A helical minibinder against a Pseudomonas antitoxin Xre/MbcA/ParS-like toxin-binding domain-containing protein

The binder covered a surface of helices and loops in the C-terminal part of the target, an antitoxin Xre/MbcA/ParS-like toxin-binding domain-containing protein from Pseudomonas. All structures and binding effects described here were computed, and none was measured.

Target sequence: MISENRATYCVPHDPARPLLLLFGDNLKPPINDAFELHSLMEKGFPSERVIAFVQSCSEFRDHQVFSRIIGLSDRTLQRRIKNPEPLTAEQTNGAWRLASVLSRAEEVLGERKRALNWMTTPAMGLEGRVPLELLTTQMGFELVEDFLTRMDYGVYS

Starting binder, 63 residues: SVKEIIKKYFKKLRKAIKEYKKNGYDPKIFKLIIDFADILLFFFKENYNEDDFKELEKLLKEL

The two are predicted to dock like this:
Amino acid sequence: MISENRATYCVPHDPARPLLLLFGDNLKPPINDAFELHSLMEKGFPSERVIAFVQSCSEFRDHQVFSRIIGLSDRTLQRRIKNPEPLTAEQTNGAWRLASVLSRAEEVLGERKRALNWMTTPAMGLEGRVPLELLTTQMGFELVEDFLTRMDYGVYS
Amino acid sequence: SVKEIIKKYFKKLRKAIKEYKKNGYDPKIFKLIIDFADILLFFFKENYNEDDFKELEKLLKEL
């Protein structure tokens, strides 16, 4: 019998949602293609926007997000608060991963606060690991993204 | 609404359990079952309903 193979239907990854978390209304002109996003990330995200974003998420307070995920030591963080400048490409990648995961978790769980709580709580679908703590590496980010992507899947044979 | 999201994941969970048994207990489908159960349990933390929790328990016992 030929199984009805419901092709994995992934909602297209929309870069506008993570950018909205990071920049709000301040990103002009809007970025709507991947090469423009690449160029922005190569130049580096404005430190003040990333700092404001992370600080707006009080649920992250005990998880050392600036040092472990963004790659800003306490000293460098204070310097960037005093004298804002673009982050490095590596730090920008960390910020992008964080915003991407939060954005997708919001879609899955229906609201920001629930998504933030999920990110800071051990997840059974991630072998009891805290999703936020997996974002310290690219592989860990991919594990979290794969979990969230599977929530959009229908069951297939 | 939260109730509609919960209903959606219960539907996905029921379908995944059915396909799991139909397809020889495929580990890939089992992982989906765990993922859907995990999301439902997370919703129950703020939206506890005894009937929903009993339904989840019932479905997992069918494995």

The binder's second helix made most of the initial contacts, lying against target Leu109, Trp118, Met124, Phe147 and Met151, with target Arg114 and Arg150 on the flanks. Its first helix lay alongside. Each mutant was made from the running best, initially the starting design, and compared with it. Replaced residues always belong to the binder.

(1) Affinity annotation (tyrosine in place of Phe36, aspartate in place of Phe42): predicted decline from the running best. No reliable pose emerged. Both second-helix rings had rested on the target, Phe36 on Met151 and Phe42 on Leu109, Arg114, Asn117 and Trp118. Burying a carboxylate on that largely nonpolar patch was probably costly, although the tyrosine may have contributed. The starting design was retained.

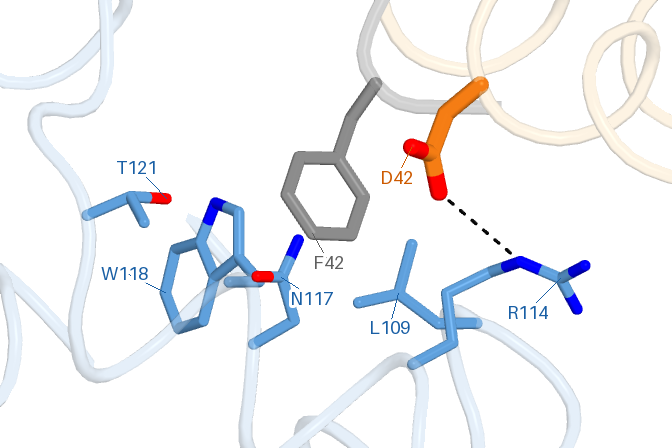
Aspartate (orange) in place of binder Phe42 (gray), with target Leu109, Arg114, Asn117 and Trp118 (blue). Here and below, any dashes link polar atoms that lie close in one sampled model; a bond that most other predictions lack is treated as absent in the text.

(2) It would seem that leucine in place of Phe36 left predicted affinity for the target much higher. Leucine kept the contact with target Met151, while Lys12, Lys15 and Ala16 of the binder's first helix all gained contact with target Tyr153. The smaller, still hydrophobic side chain may have let that helix settle closer. This mutant became the running best.

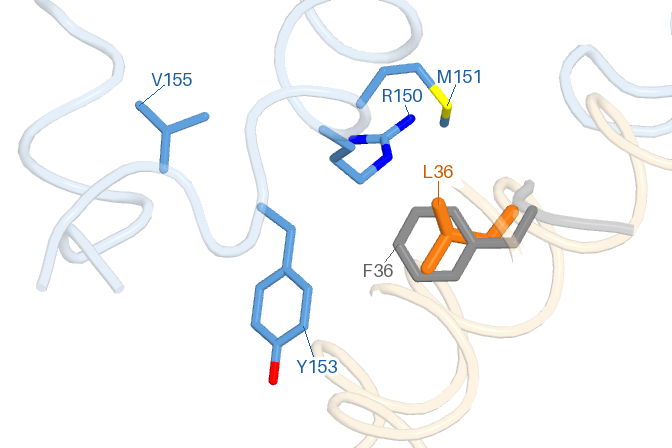
Leucine in place of binder Phe36, with target Arg150, Met151 and Tyr153.

(3) Our calculations indicated that isoleucine in place of Leu32, with methionine in place of Phe43, favored complex formation with the target. On the second helix, Ile32 lay against target Arg150 and Tyr153 as leucine had. Met43 touched target Arg114 but lacked the ring's contact with Leu109. The contacts did not explain the gain, and neither replacement was tested alone. Both were carried forward.

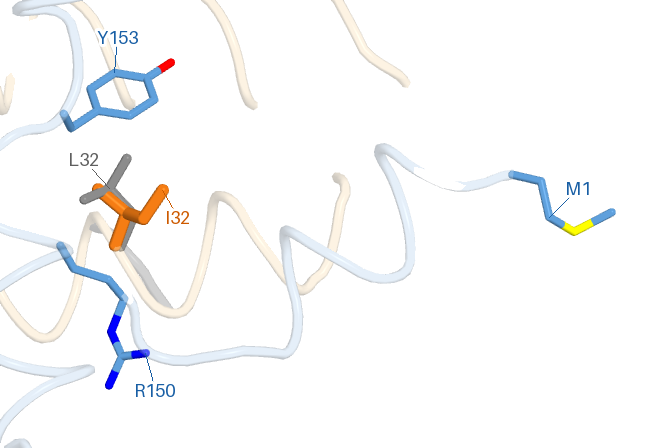
Isoleucine in place of binder Leu32, with target Arg150 and Tyr153.

(4) Affinity annotation (valine in place of Tyr9, methionine in place of Glu46): large predicted decline from the running best. The complex could not be modelled with confidence. First-helix Tyr9 had hydrogen-bonded to the backbone of target Val108 and touched Met151, and second-helix Glu46 had formed a salt bridge with target Arg114. Valine lacked the reach and the hydroxyl, and methionine the charge, so either loss could have mattered. The pair was discarded.

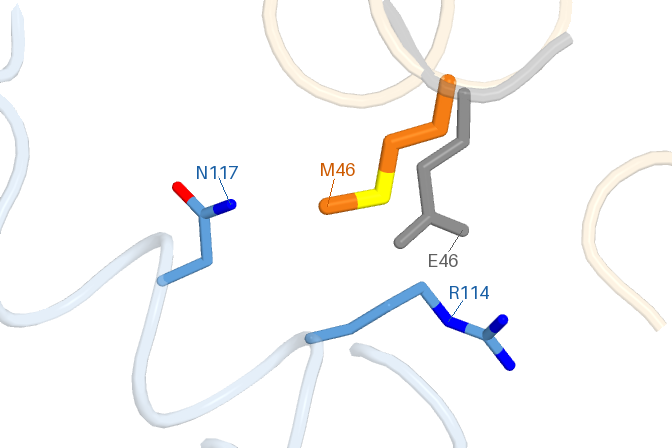
Methionine in place of binder Glu46, with target Arg114 and Asn117.

(5) It would seem that methionine in place of Ile32 left predicted affinity much lower. Methionine stayed on target Arg150 but exchanged Tyr153 for Val155, and binder Lys15 also lost Tyr153. A long, flexible side chain apparently supported the target's tyrosine less well than a compact, branched one. Ile32 was kept.

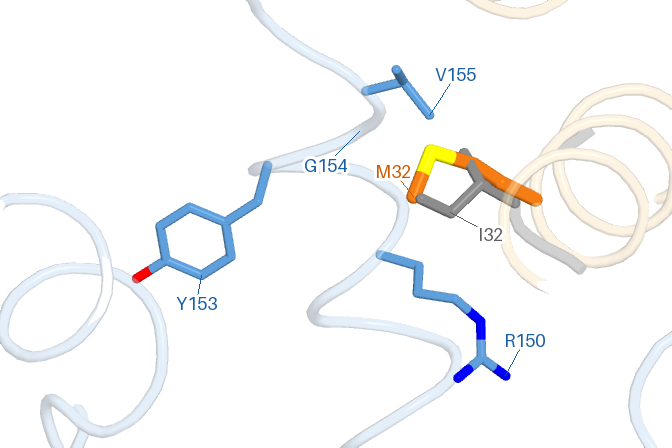
Methionine in place of binder Ile32, with target Arg150, Tyr153 and Val155.

(6) Our calculations indicated that arginine in place of Lys12, with lysine in place of Asp38, disfavored complex formation. Arg12 preserved the hydrogen bond to the backbone of target Met151 and added a salt bridge with Asp152. On the second helix, however, Lys38 lost aspartate's hydrogen bonds to the backbone of target Met124 and Gly125. A carboxylate can accept bonds from a loop's amide groups and lysine cannot, which may have outweighed the new charge pair. Neither was adopted.

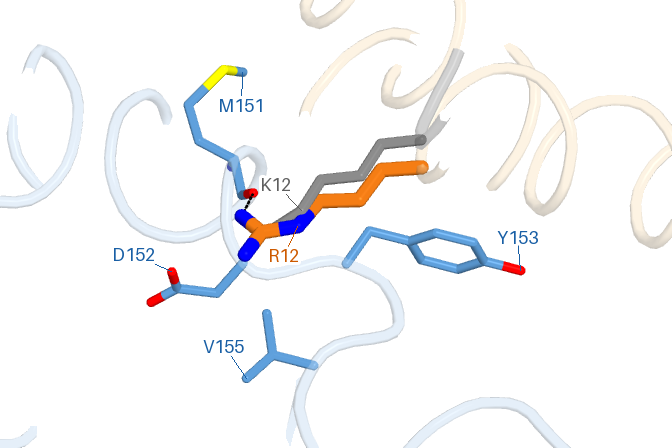
Arginine in place of binder Lys12, with target Met151, Asp152 and Tyr153.

(7) Affinity annotation (serine in place of Ala16, glutamine in place of Asp35): large predicted decline from the running best. Ser16 lost alanine's contact with target Tyr153. Gln35, on the second helix, exchanged a salt bridge with target Arg150 for hydrogen bonds to that residue and the Phe147 backbone, while binder Lys31 and Asp38 lost contacts. The longer side chain may have crowded its neighbors, though the serine could also have been responsible. The running best stood.

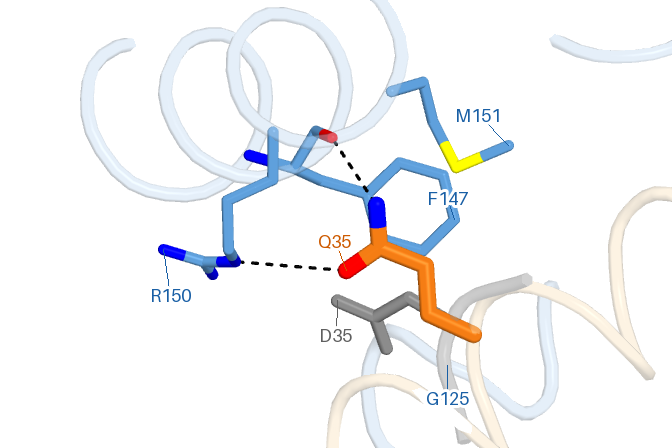
Glutamine in place of binder Asp35, with target Phe147, Arg150 and Met151.

(8) It would seem that isoleucine in place of Val2, with alanine in place of Asp35, left predicted affinity higher. Near the binder's N-terminus, Ile2 rested on target Arg114, which valine had only grazed. Ala35 gave up the salt bridge but sat against target Phe147 and Arg150, and binder Ile39 newly reached target Trp118. A small, helix-favoring residue may have allowed a closer fit, but the two effects were not separated. This mutant became the running best.

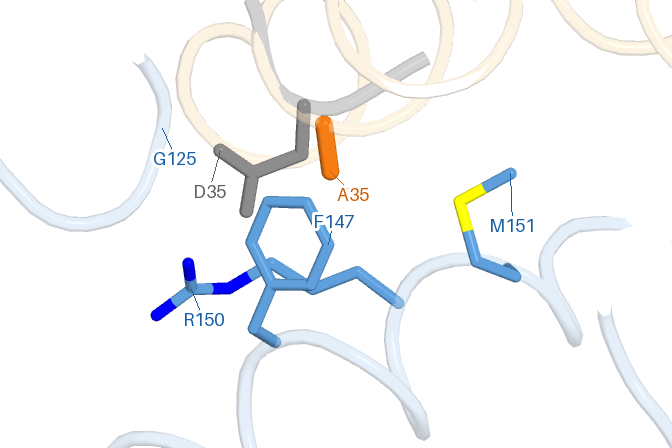
Alanine in place of binder Asp35, with target Phe147, Arg150 and Met151.

(9) Our calculations indicated that tyrosine in place of Ile32, with histidine in place of Ile39, strongly disfavored complex formation. No dependable binding pose was found. Ile39 had occupied the hydrophobic center of the site, among target Leu109, Trp118, Phe147 and Met151. A polar ring was probably ill suited there, and tyrosine may have been too bulky beside target Arg150 and Tyr153. Both isoleucines stayed.

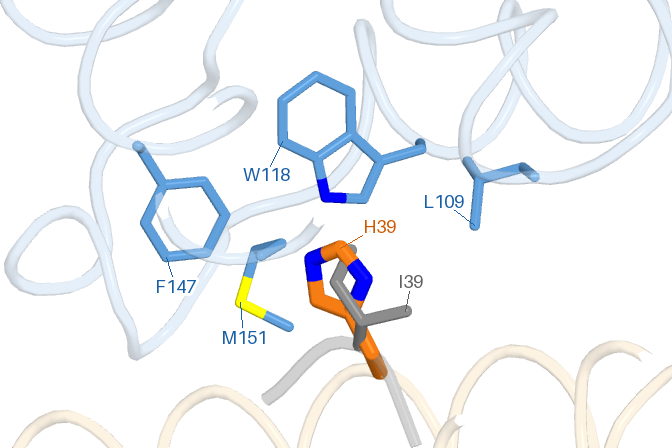
Histidine in place of binder Ile39, with target Leu109, Trp118, Phe147 and Met151.

(10) Affinity annotation (lysine in place of Tyr9, phenylalanine in place of Asp38): predicted decline from the running best. Lys9 still bonded to the backbone of target Val108 but no longer touched Met151. Phe38 covered target Met124, Gly125 and Phe147 without aspartate's hydrogen bonds, perhaps leaving the loop's backbone unsatisfied. Either change could have accounted for the decline, and neither was kept.

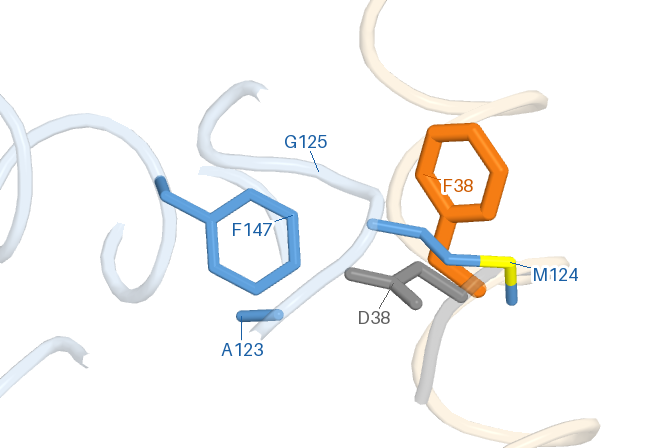
Phenylalanine in place of binder Asp38, with target Met124, Gly125 and Phe147.

(11) It would seem that glutamate in place of Lys28, with leucine in place of Phe44, left predicted affinity about where it was. Neither second-helix position made lasting contact with the target before or after, which probably explained the tolerance. The running best was unchanged.

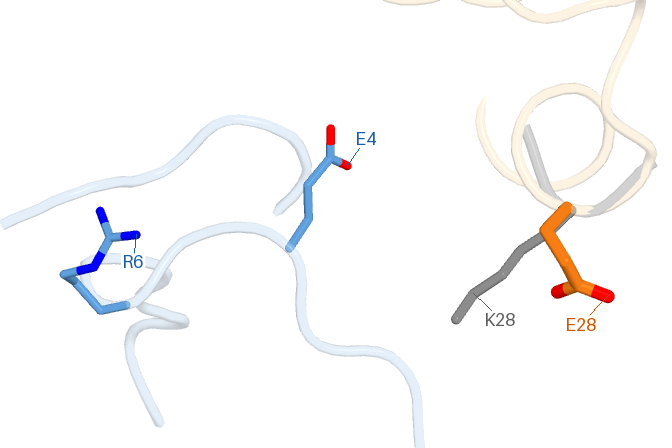
Glutamate in place of binder Lys28, with target Glu4 and Arg6.

(12) Our calculations indicated that tryptophan in place of Lys31, with glutamine in place of Ile32, strongly disfavored complex formation. Trp31 lay on target Arg150 and removed a close pairing of positive charges, and Gln32 added a hydrogen bond to the backbone of target Tyr153. Yet binder Ala16 lost its contact with that tyrosine. Polar glutamine may have substituted poorly for branched hydrophobic packing, though tryptophan's share was unknown. The mutant was set aside.

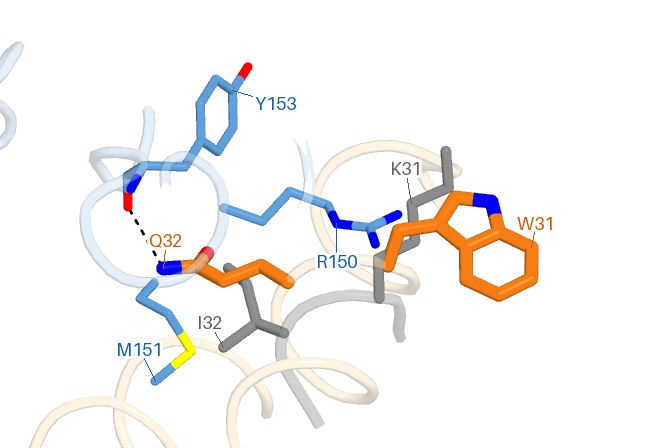
Glutamine in place of binder Ile32 and tryptophan in place of Lys31, with target Arg150, Met151 and Tyr153.

(13) Affinity annotation (valine in place of Ile5, histidine in place of Phe42): predicted decline from the running best. Position 5, on the first helix, touched the target only lightly in either form. His42 hydrogen-bonded to target Asn117 and stayed on Trp118 but lost Leu109 and Arg114. Reduced nonpolar coverage was the likelier cause, consistent with mutant 1. Neither replacement was retained.

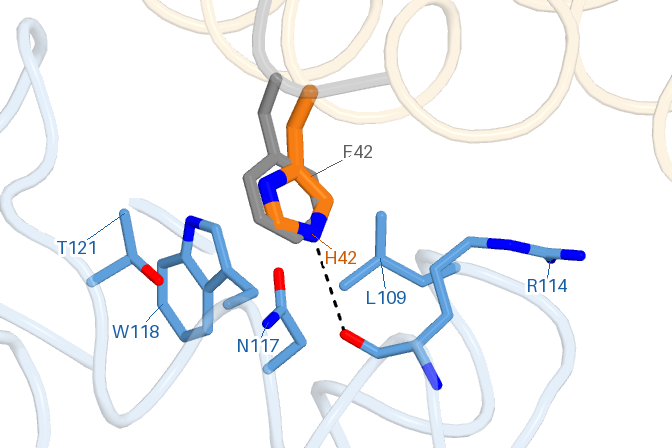
Histidine in place of binder Phe42, with target Leu109, Arg114, Asn117 and Trp118.

(14) It would seem that valine in place of Ile32 left predicted affinity essentially where it was. Valine maintained the contacts with target Arg150 and Tyr153, and binder Glu19 gained a hydrogen bond to Tyr153. A short, branched side chain apparently sufficed here, but isoleucine remained in the running best.

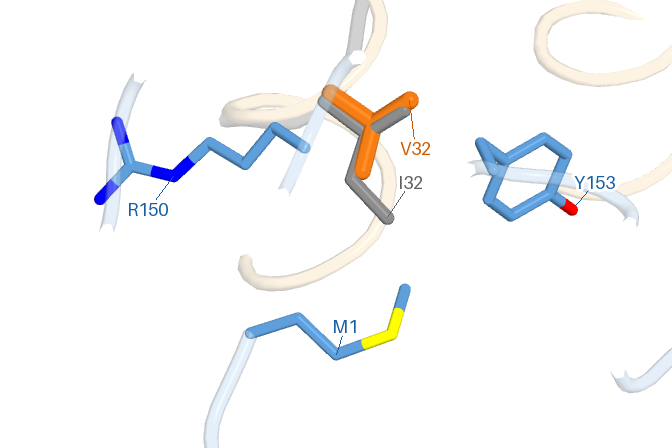
Valine in place of binder Ile32, with target Arg150 and Tyr153.

(15) Our calculations indicated that tryptophan in place of Ile39 strongly disfavored complex formation. Tryptophan kept all of isoleucine's partners and also reached target Val108 and Leu148. The longer contact list did not explain the result; the indole may simply have been too large for the central pocket. Ile39 was retained.

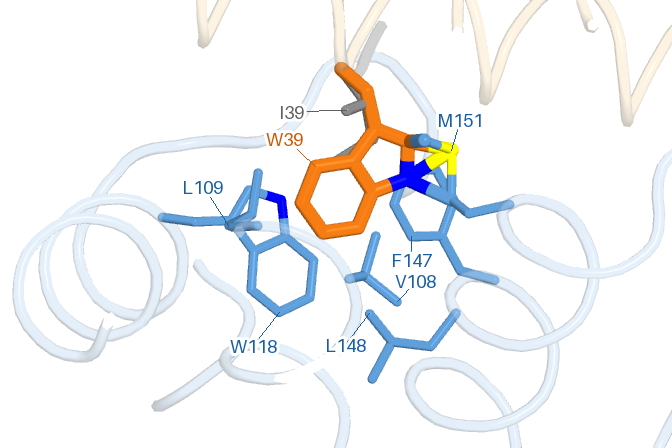
Tryptophan in place of binder Ile39, with target Val108, Leu109, Trp118, Phe147, Leu148 and Met151.

(16) Affinity annotation (leucine in place of Asp38, arginine in place of Glu46): large predicted decline from the running best. The mutant's placement on the target was uncertain. Leucine could not supply aspartate's hydrogen bonds to target Met124 and Gly125, and arginine put a positive charge where glutamate had paired with target Arg114. Either could have unsettled the complex, even though Glu46 had also been near the like-charged target Glu111. Both acidic residues were kept.

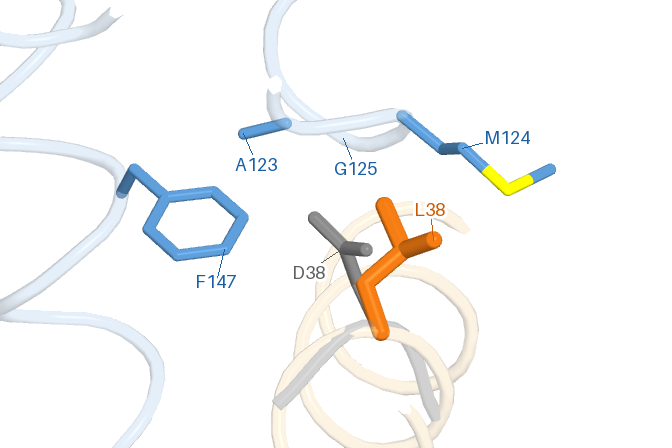
Leucine in place of binder Asp38, laid onto the earlier design's pose, with target Met124, Gly125 and Phe147.

(17) It would seem that glutamine in place of Ile5, with glutamine in place of Ala35, left predicted affinity much lower. Gln5 gained a hydrogen bond to the backbone of target Val108. Gln35 touched target Phe147 and Met151 but not Arg150, and binder Asp38 lost Phe147, as in mutant 7. The recurrence suggested crowding at position 35, although glutamine was never tried there alone. The pair was dropped.

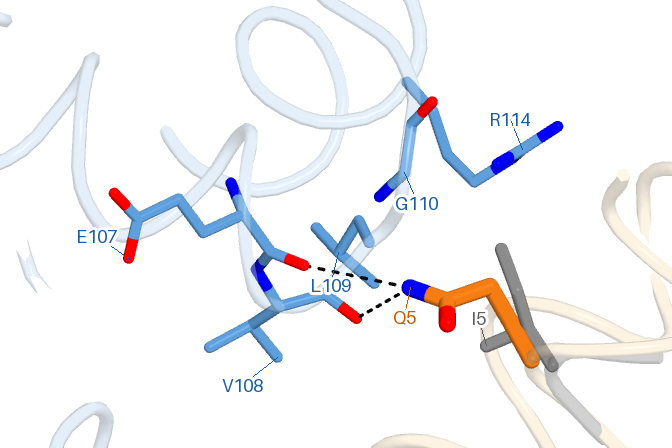
Glutamine in place of binder Ile5, with target Val108, Leu109 and Gly110.

(18) Our calculations indicated that glutamate in place of Lys28 was roughly neutral toward complex formation. Neither side chain engaged the target steadily, and the loss of the hydrogen bond from binder Asp38 to target Met124 had no evident cost. As in mutant 11, position 28 appeared indifferent to charge reversal. The running best stood.

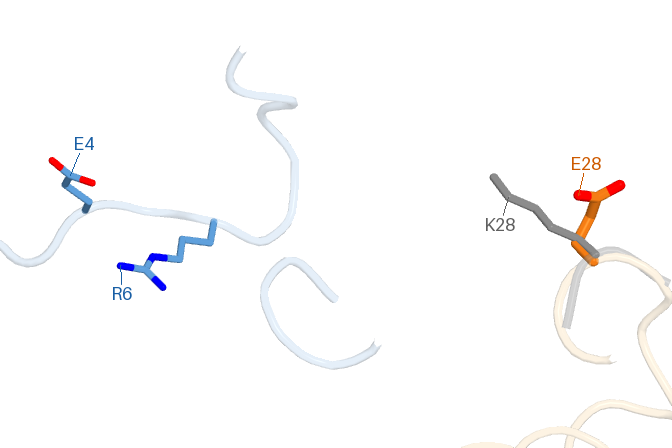
Glutamate in place of binder Lys28, with target Glu4 and Arg6.

The best design overall was mutant 8, which carried Ile2, Ile32, Ala35, Leu36 and Met43 as its replacements. Its interface was modelled with confidence, and its predicted binding was far better than that of the starting design.

Final binder: SIKEIIKKYFKKLRKAIKEYKKNGYDPKIFKIIIALADILLFMFKENYNEDDFKELEKLLKEL

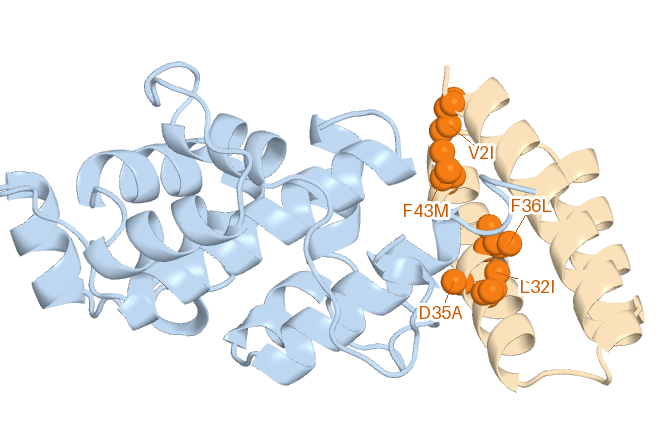
The whole final complex, with the target in pale blue, the binder in pale orange and the side chains that differ from the start as orange spheres.

For this target, the predictions favored a closely fitted hydrophobic face on the binder's second helix. The best-supported choices, each tested singly, were leucine rather than phenylalanine at 36 against target Met151, isoleucine rather than tryptophan at 39 in the central pocket, and isoleucine or valine rather than methionine at 32 beside target Arg150 and Tyr153. Paired replacements pointed less firmly to a small residue at 35 and a nonpolar ring at 42 over target Leu109 and Trp118, with Ile2 and Ala16 adding contact from the first helix. They also favored keeping the polar anchors: Tyr9 to the backbone of target Val108, Asp38 to the target's Met124–Gly125 loop, and Glu46 to target Arg114. Positions 28 and 44 appeared tolerant. The predictions argued against extra bulk at 32, 35 and 39, against polar side chains at 32, 39 and 42, and against trading a close hydrophobic fit for additional hydrogen bonds.